Sequence variants of a minibinder against an SCO family protein from Massilia

The target was an SCO family protein from the bacterium Massilia. Its binding site spanned a helix, several loops and strand segments, and mixed charged side chains with nonpolar ones. All structures and binding outcomes described here were computed, and none was measured experimentally.

Target sequence: MTTFNPLRRVLLRTSALAASLIALPLAHANPLPAESLYRLPVPLKDSQGRQFDWRALAGRPLLVTMFYGDCNAACPIIIENLRRTVDQIKPAPGRLAVLMVSLDPLYDTPDSLAQLASSHKLDPAIFRLAVAANETHTRAMAGALQIKYRAVTNGEINHTTRVCLLDAGGKLLASSTQLSPLPDPAFVAQIRLALK

Starting binder, 89 residues: MLEEFFERFEEAMEEKFEEEVEAYLADPDGDHTVDGFTDIQRDFQEEFEANLTPEQKEEFSIFKKQARALRYEYADKFRELQEEVAAAQ

In silico complex, binder last:
Amino acid sequence: MTTFNPLRRVLLRTSALAASLIALPLAHANPLPAESLYRLPVPLKDSQGRQFDWRALAGRPLLVTMFYGDCNAACPIIIENLRRTVDQIKPAPGRLAVLMVSLDPLYDTPDSLAQLASSHKLDPAIFRLAVAANETHTRAMAGALQIKYRAVTNGEINHTTRVCLLDAGGKLLASSTQLSPLPDPAFVAQIRLALK
Amino acid sequence: MLEEFFERFEEAMEEKFEEEVEAYLADPDGDHTVDGFTDIQRDFQEEFEANLTPEQKEEFSIFKKQARALRYEYADKFRELQEEVAAAQ
């Protein structure tokens, strides 16, 4: 019984490898702060089919999280939490953005994201739902946000329920893992501070 | 029918994994991503959908979820291998 197992050959015969460096951000005139998450380029397509890099959201505080559209339990709760958080804060126009990025670039499409946003009555001036160009960028973004995810036997995605607050330069200021439709009071306080 | 179709998908995923591992070992500094696994799943989903009858809607949903689980398994294995090799530096 002979099985071909490339993992065994790799583990036994690996050569020393140079570490891969994270690619520099797309061309820009100013360096990003060392702690900025925007050092990671993430090409996205939003619910209207528009292509952009998430770094285009720099210049104001950002709430950012990841989700997937066929999630039956945790994602509706997180979406409602975000909606109520924004409603409670009532940010002035242009002062706060919310970015929600899909974990599943094969199932979530611009149209399905638009339907999800409409069904939850998300304010399009504040909320942007998007999907990354490919799984490589999806995994890179999840790593940057400290969101772990994996598919389980039934094909559902188990994932960290984390919402991150970034400042205008992309520095992580705070996060919340509260799994409740009600706003997290400590996180709301951090968002209000960032908006001052 | 679903079993045979999924077996074809699983074979395609395994062949892709072996190809990617050998390419990585031959040129570790090259551009090596997990997107090839996603591409295979997309191709199989398009094939299934092109031949879909109304009676097969439930089977298509099952295939998509099972395929997602297998794709993540292979993508995770490939990235873990890259990390192990890099850590041996």

In the starting model, helix 2 of the binder lay against target Leu106 and Asn134 to Thr136. Helix 3 faced target Asp70, Asp104, Tyr107, Glu135, Arg139 and the stretch from Tyr149 to Ile157. Each design was made from, and compared with, the best one so far, termed the incumbent.

Mutating binder Tyr72 to Met, in helix 3, improved the modelled interface. The tyrosine had rested against target Tyr149, Arg150 and Ala151 and hydrogen-bonded to the backbone of Leu103. Methionine gave up that bond but kept the packing and also reached Ile157, suggesting that a flexible nonpolar chain fitted this surface better. The design became the incumbent.

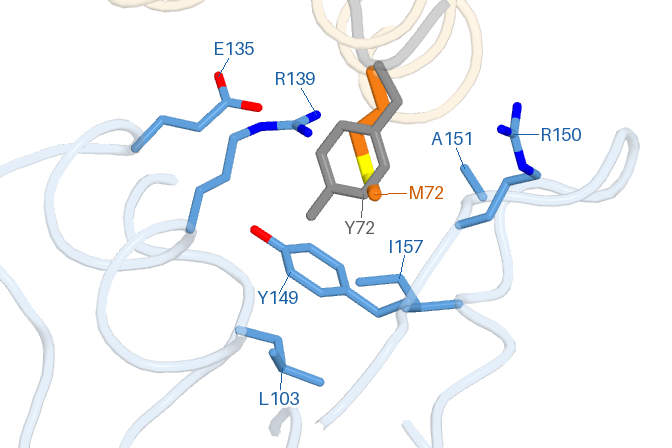
Binder Tyr72 to Met, with the old side chain in gray, the new one in orange and target residues, including Leu103, Tyr149, Ala151 and Ile157, in blue. Only one of the repeated predictions is pictured each time, with dashes for its possible hydrogen bonds; only those that persist from model to model count as bonds in the text.

A design combining Lys64 to Leu and Arg79 to Glu, both in binder helix 3, came out ahead in the prediction. Leucine lay against target Tyr107 much as lysine had. Binder Arg79 had held a positive charge close to target Arg139, whereas glutamate formed a salt bridge with it. Turning repulsion into attraction was a plausible source of the gain, although neither mutation was tested alone. Both were carried forward.

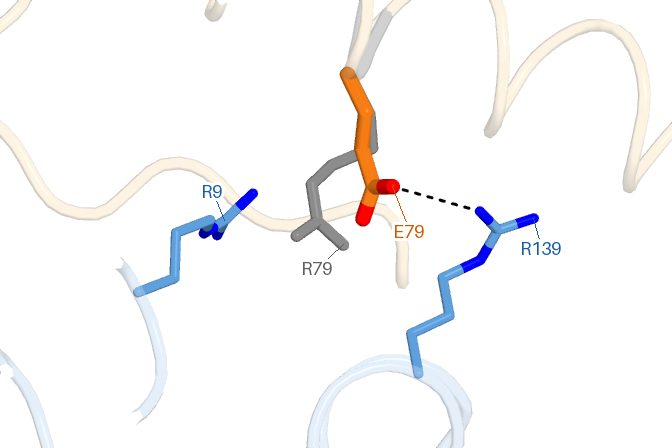
Binder Arg79 to Glu with target Arg9 and Arg139, the earlier binder superposed on the new pose.

Predicted binding was sharply reduced by Asp35 to Ser in binder helix 2. The aspartate had touched target Asn134 and hydrogen-bonded to the backbone of Glu135 and Thr136, as well as to the Thr136 side chain. Serine only grazed Thr136, probably because its short hydroxyl side chain could not replace a carboxylate in this network. Asp35 was retained.

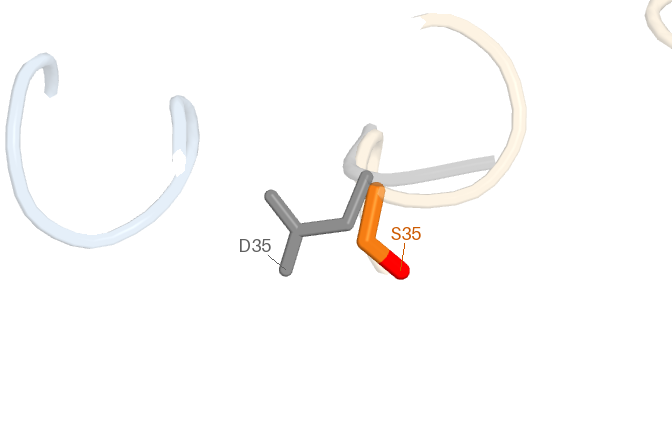
Binder Asp35 to Ser, with the earlier binder superposed on the new pose.

Glu83 to Asp with Ala86 to Thr, toward the end of binder helix 3, left predicted binding essentially unchanged. Glu83 had leaned on target Phe4 and Ala86 had brushed Thr2, while neither replacement made a lasting contact. These peripheral interactions appeared dispensable, and the incumbent stood.

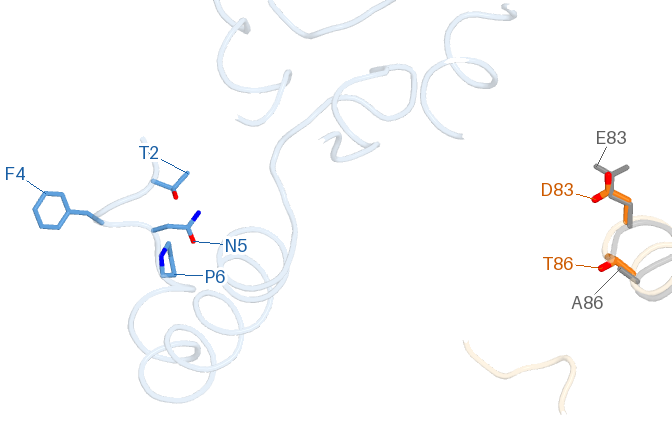
Binder Glu83 to Asp and Ala86 to Thr near target Thr2, Phe4, Asn5 and Pro6.

The modelled interface deteriorated severely with Arg68 to His in binder helix 3. Arginine had formed salt bridges with target Asp70 and Asp104, hydrogen-bonded to the Gly155 backbone and packed against target Tyr68 and Ile157. The variant could not be placed reliably on the target and was dropped. Histidine, shorter and mostly neutral, presumably lacked both the reach and the charge for this acidic patch.

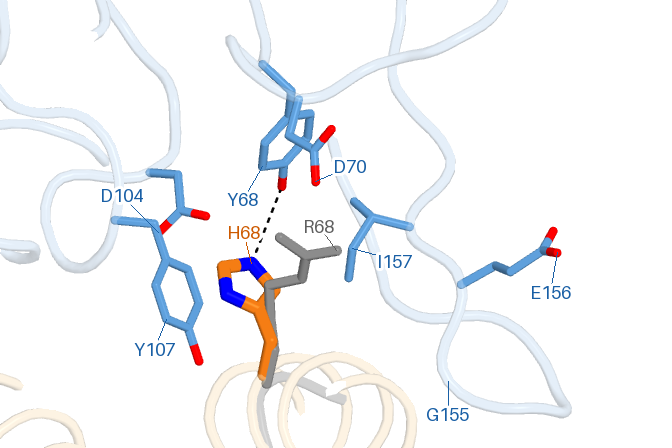
Binder Arg68 to His among target Tyr68, Asp70, Asp104, Gly155 and Ile157.

Arg71 to Ile, one turn along the same binder helix, came out far behind in the prediction. The arginine had paired with target Asp104 and Glu135, which a branched hydrocarbon side chain cannot do. Loss of those salt bridges was the likely cause, though the variant's position was too uncertain for its contacts to be read. Arg71 stayed.

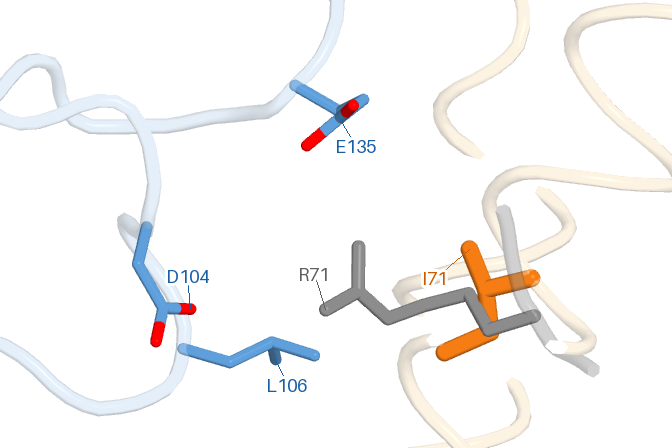
Binder Arg71 to Ile beside target Asp104, Leu106 and Glu135.

Together, His32 to Trp in a binder loop and Glu80 to Trp in helix 3 were expected to reduce affinity. Neither position held a consistent target contact before or after. Elsewhere, binder Asp35 lost its bond to the target Glu135 backbone and binder Lys65 its salt bridge with Glu156, while binder Gln45 gained a bond to the Leu106 backbone. The effect seemed indirect and could not be assigned to either tryptophan, and neither was kept.

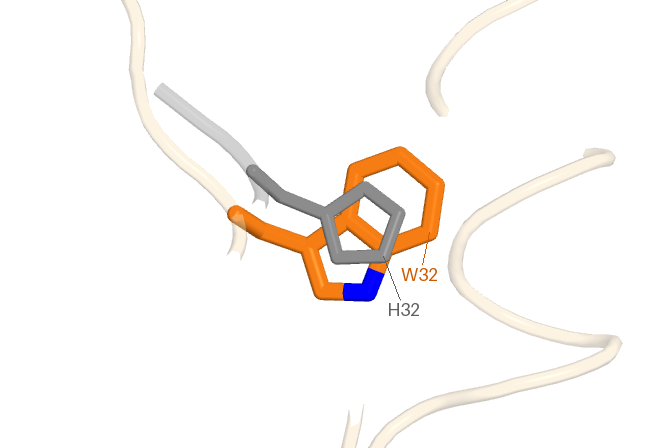
The binder mutation His32 to Trp.

With Gln41 to Met in binder helix 2, predicted binding was greatly reduced. Glutamine had sat against target Leu106, and the methionine variant yielded no dependable model of the complex. The contacts did not explain this, since methionine would ordinarily suit a neighboring leucine. The incumbent remained.

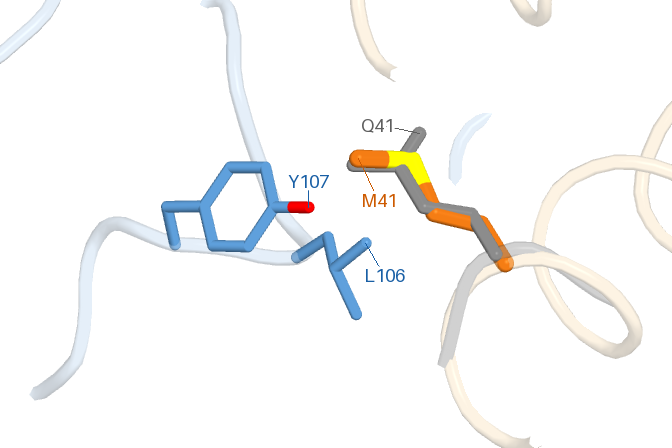
Binder Gln41 to Met next to target Leu106 and Tyr107.

Ser61 to Glu in binder helix 3 was expected to enhance affinity. Serine had made no stable contact, but glutamate hydrogen-bonded to target Tyr107, and binder Ala69 also came to rest on target Thr153. The longer side chain apparently brought an acceptor within reach of the tyrosine hydroxyl. This design took over as the incumbent.

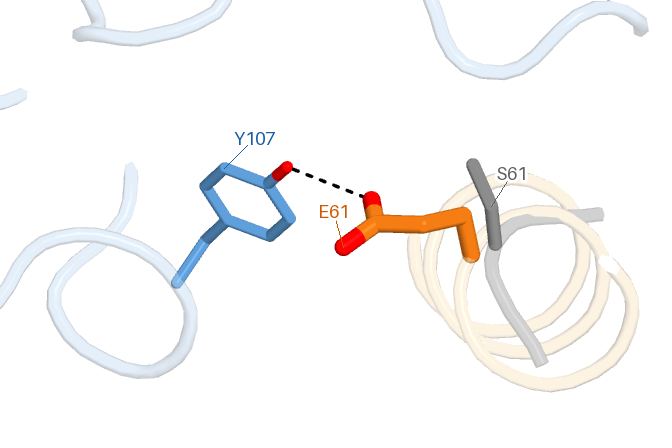
Binder Ser61 to Glu with target Tyr107.

Pairing Gln41 to Phe in binder helix 2 with Asp76 to Ala in helix 3 put the design far behind in the prediction. Gln41 had contacted target Leu106, and Asp76 had formed salt bridges with target Arg139 and Arg150, which alanine cannot make. No trustworthy placement emerged, and either mutation might have been responsible, particularly as replacing Gln41 alone had already been costly. Both were discarded.

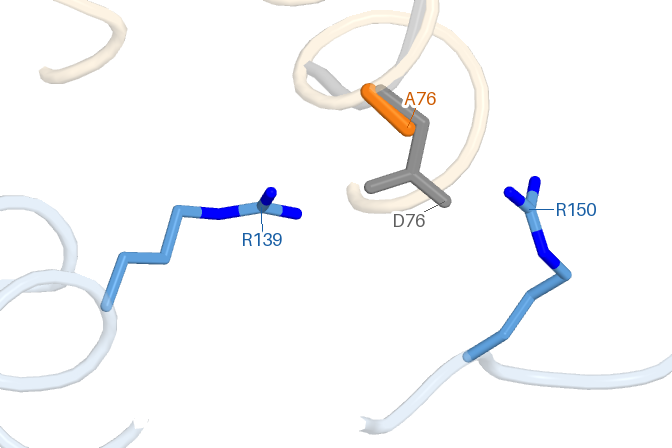
Binder Asp76 to Ala with target Arg139 and Arg150, the variant superposed on the earlier design's pose.

The modelled interface improved with Thr38 to Ser in binder helix 2. Serine preserved both the hydrogen bond to target Glu135 and the contact with Leu106. Binder Met72 gained packing against target Asp104, while binder Arg42 and Lys65 lost their respective contacts with Leu106 and Glu156. Removing a methyl group may have let the helices settle differently, but the contacts gave no clear reason for the gain. Ser38 was carried forward.

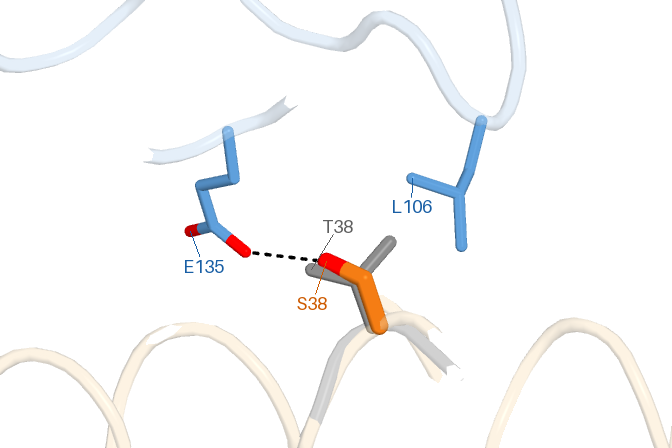
Binder Thr38 to Ser beside target Leu106 and Glu135.

Arg71 to Met together with Glu79 to Ala, in binder helix 3, strongly reduced predicted binding. Methionine touched target Glu135 but could not reproduce the salt bridges to it and to Asp104, and alanine lost the pairing with target Arg139. The binder shifted, its Ser38 leaving Leu106 and Glu135 and its Arg68 losing the Gly155 backbone bond. The result was consistent with a need for charge at position 71, without separating the two mutations. The design was set aside.

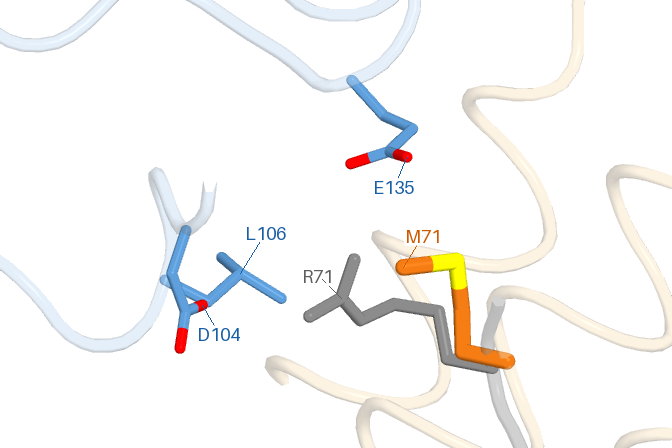
Binder Arg71 to Met with target Asp104, Leu106 and Glu135.

When binder Ala75 in helix 3 was mutated to Lys, the modelled interface deteriorated markedly. Alanine had made only glancing contact with target Glu135 and Arg139. Lysine pressed against both and formed a salt bridge with Glu135, but also brought its positive charge near Arg139. The binder moved, and its Val34, Ser38 and Met72 each lost packing. Crowding and repulsion probably outweighed the new salt bridge, and Ala75 was retained.

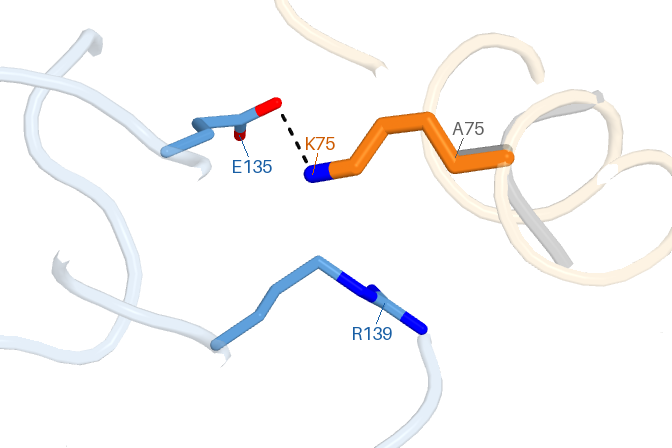
Binder Ala75 to Lys with target Glu135 and Arg139, the earlier binder superposed on the new pose.

Asp35 to Ala in binder helix 2 came out behind in the prediction. Like serine before it, alanine merely skimmed target Thr136 and lost the hydrogen bonds to Glu135 and Thr136, again pointing to the value of the carboxylate. A salt bridge that the incumbent had by then acquired, between binder Glu80 and target Arg150, also disappeared. The mutation was not adopted.

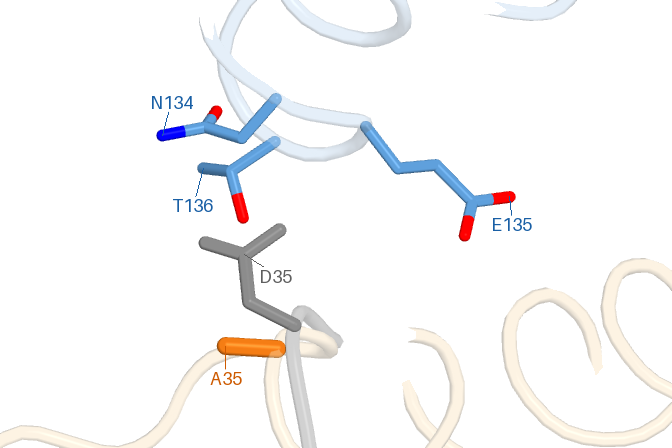
Binder Asp35 to Ala near target Asn134, Glu135 and Thr136.

Predicted binding was about the same after Gln89 to Met at the binder's C terminus. Neither residue engaged the target steadily. Binder Glu80 again lost its salt bridge with target Arg150, here without evident cost, which suggested that this pairing contributed little. The incumbent was kept.

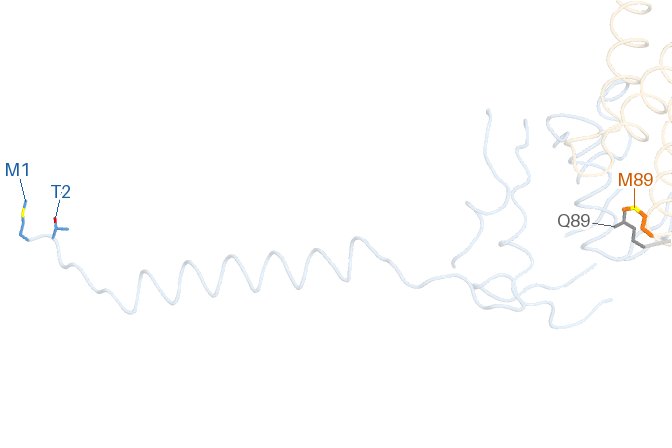
Binder Gln89 to Met with target Met1 and Thr2.

Arg68 to Leu in binder helix 3 was expected to reduce affinity greatly. Leucine retained only the packing against target Ile157, losing the Asp70 and Asp104 salt bridges and the Gly155 backbone bond. The binder was displaced, and its Glu61 no longer hydrogen-bonded to target Tyr107. As with histidine, the absence of a long, positively charged side chain was the likely cause, and Arg68 stayed.

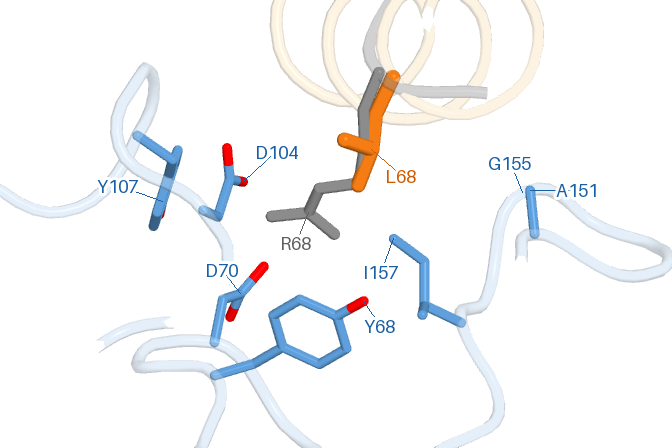
Binder Arg68 to Leu among target Tyr68, Asp70, Asp104, Gly155 and Ile157.

Thr33 to Asp, in the binder loop before helix 2, came out level in the prediction. Aspartate made fuller contact with target Thr136 than threonine had, while binder Glu80 lost its pairing with target Arg150. With no clear net benefit, the design did not replace the incumbent.

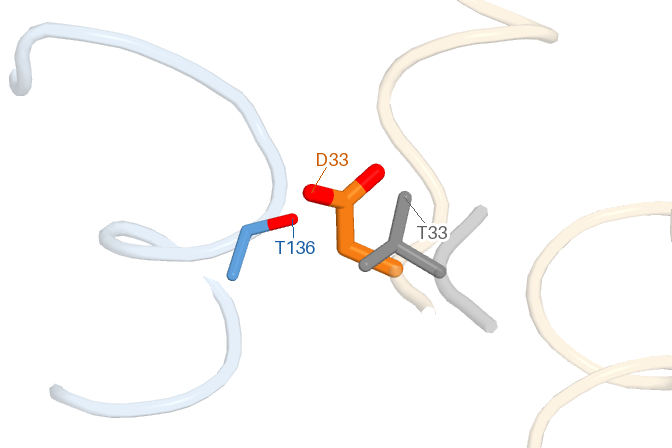
Binder Thr33 to Asp beside target Thr136.

The best design overall carried Thr38 to Ser, Ser61 to Glu, Lys64 to Leu, Tyr72 to Met and Arg79 to Glu. It came out far ahead of the starting binder in the prediction, and its interface was modelled with confidence.

Final binder sequence: MLEEFFERFEEAMEEKFEEEVEAYLADPDGDHTVDGFSDIQRDFQEEFEANLTPEQKEEFEIFLKQARALRMEYADKFEELQEEVAAAQ

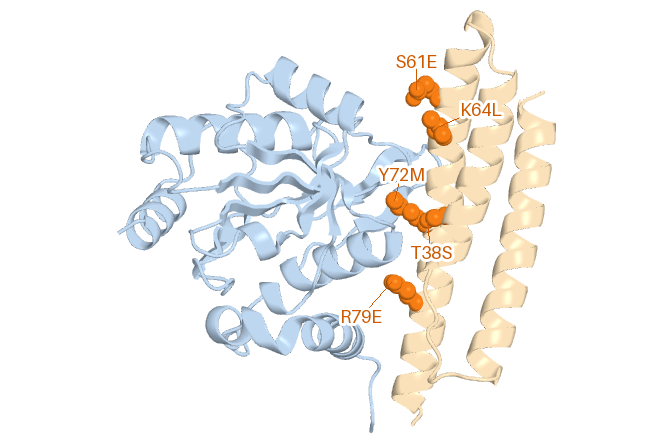
The whole final complex, with the target in pale blue, the binder in pale orange and the side chains that differ from the start as orange spheres.

Overall, the predictions favored a binder whose helix 3 complemented the target's charges. That meant arginines at binder positions 68 and 71 for target Asp70, Asp104 and Glu135, and acidic residues at 76 and 79 for the basic patch of Arg139 and Arg150, although the latter two positions were varied only alongside other mutations. The preferred helix also had a flexible, nonpolar methionine at 72 against target Tyr149 and Ala151, a small alanine at 75, and a glutamate at 61 reaching target Tyr107, with Leu64 accommodated beside it. On binder helix 2, the predictions favored aspartate at 35 for hydrogen bonds to target Glu135 and Thr136, a small hydroxyl side chain at 38, and glutamine at 41 next to target Leu106. They disfavored uncharged replacements at binder positions 35, 68 and 71, large nonpolar residues at 41, a long cationic chain at 75 and tryptophans at 32 and 80 together. The mutations tried at 33, 83, 86 and 89 made little difference to predicted binding.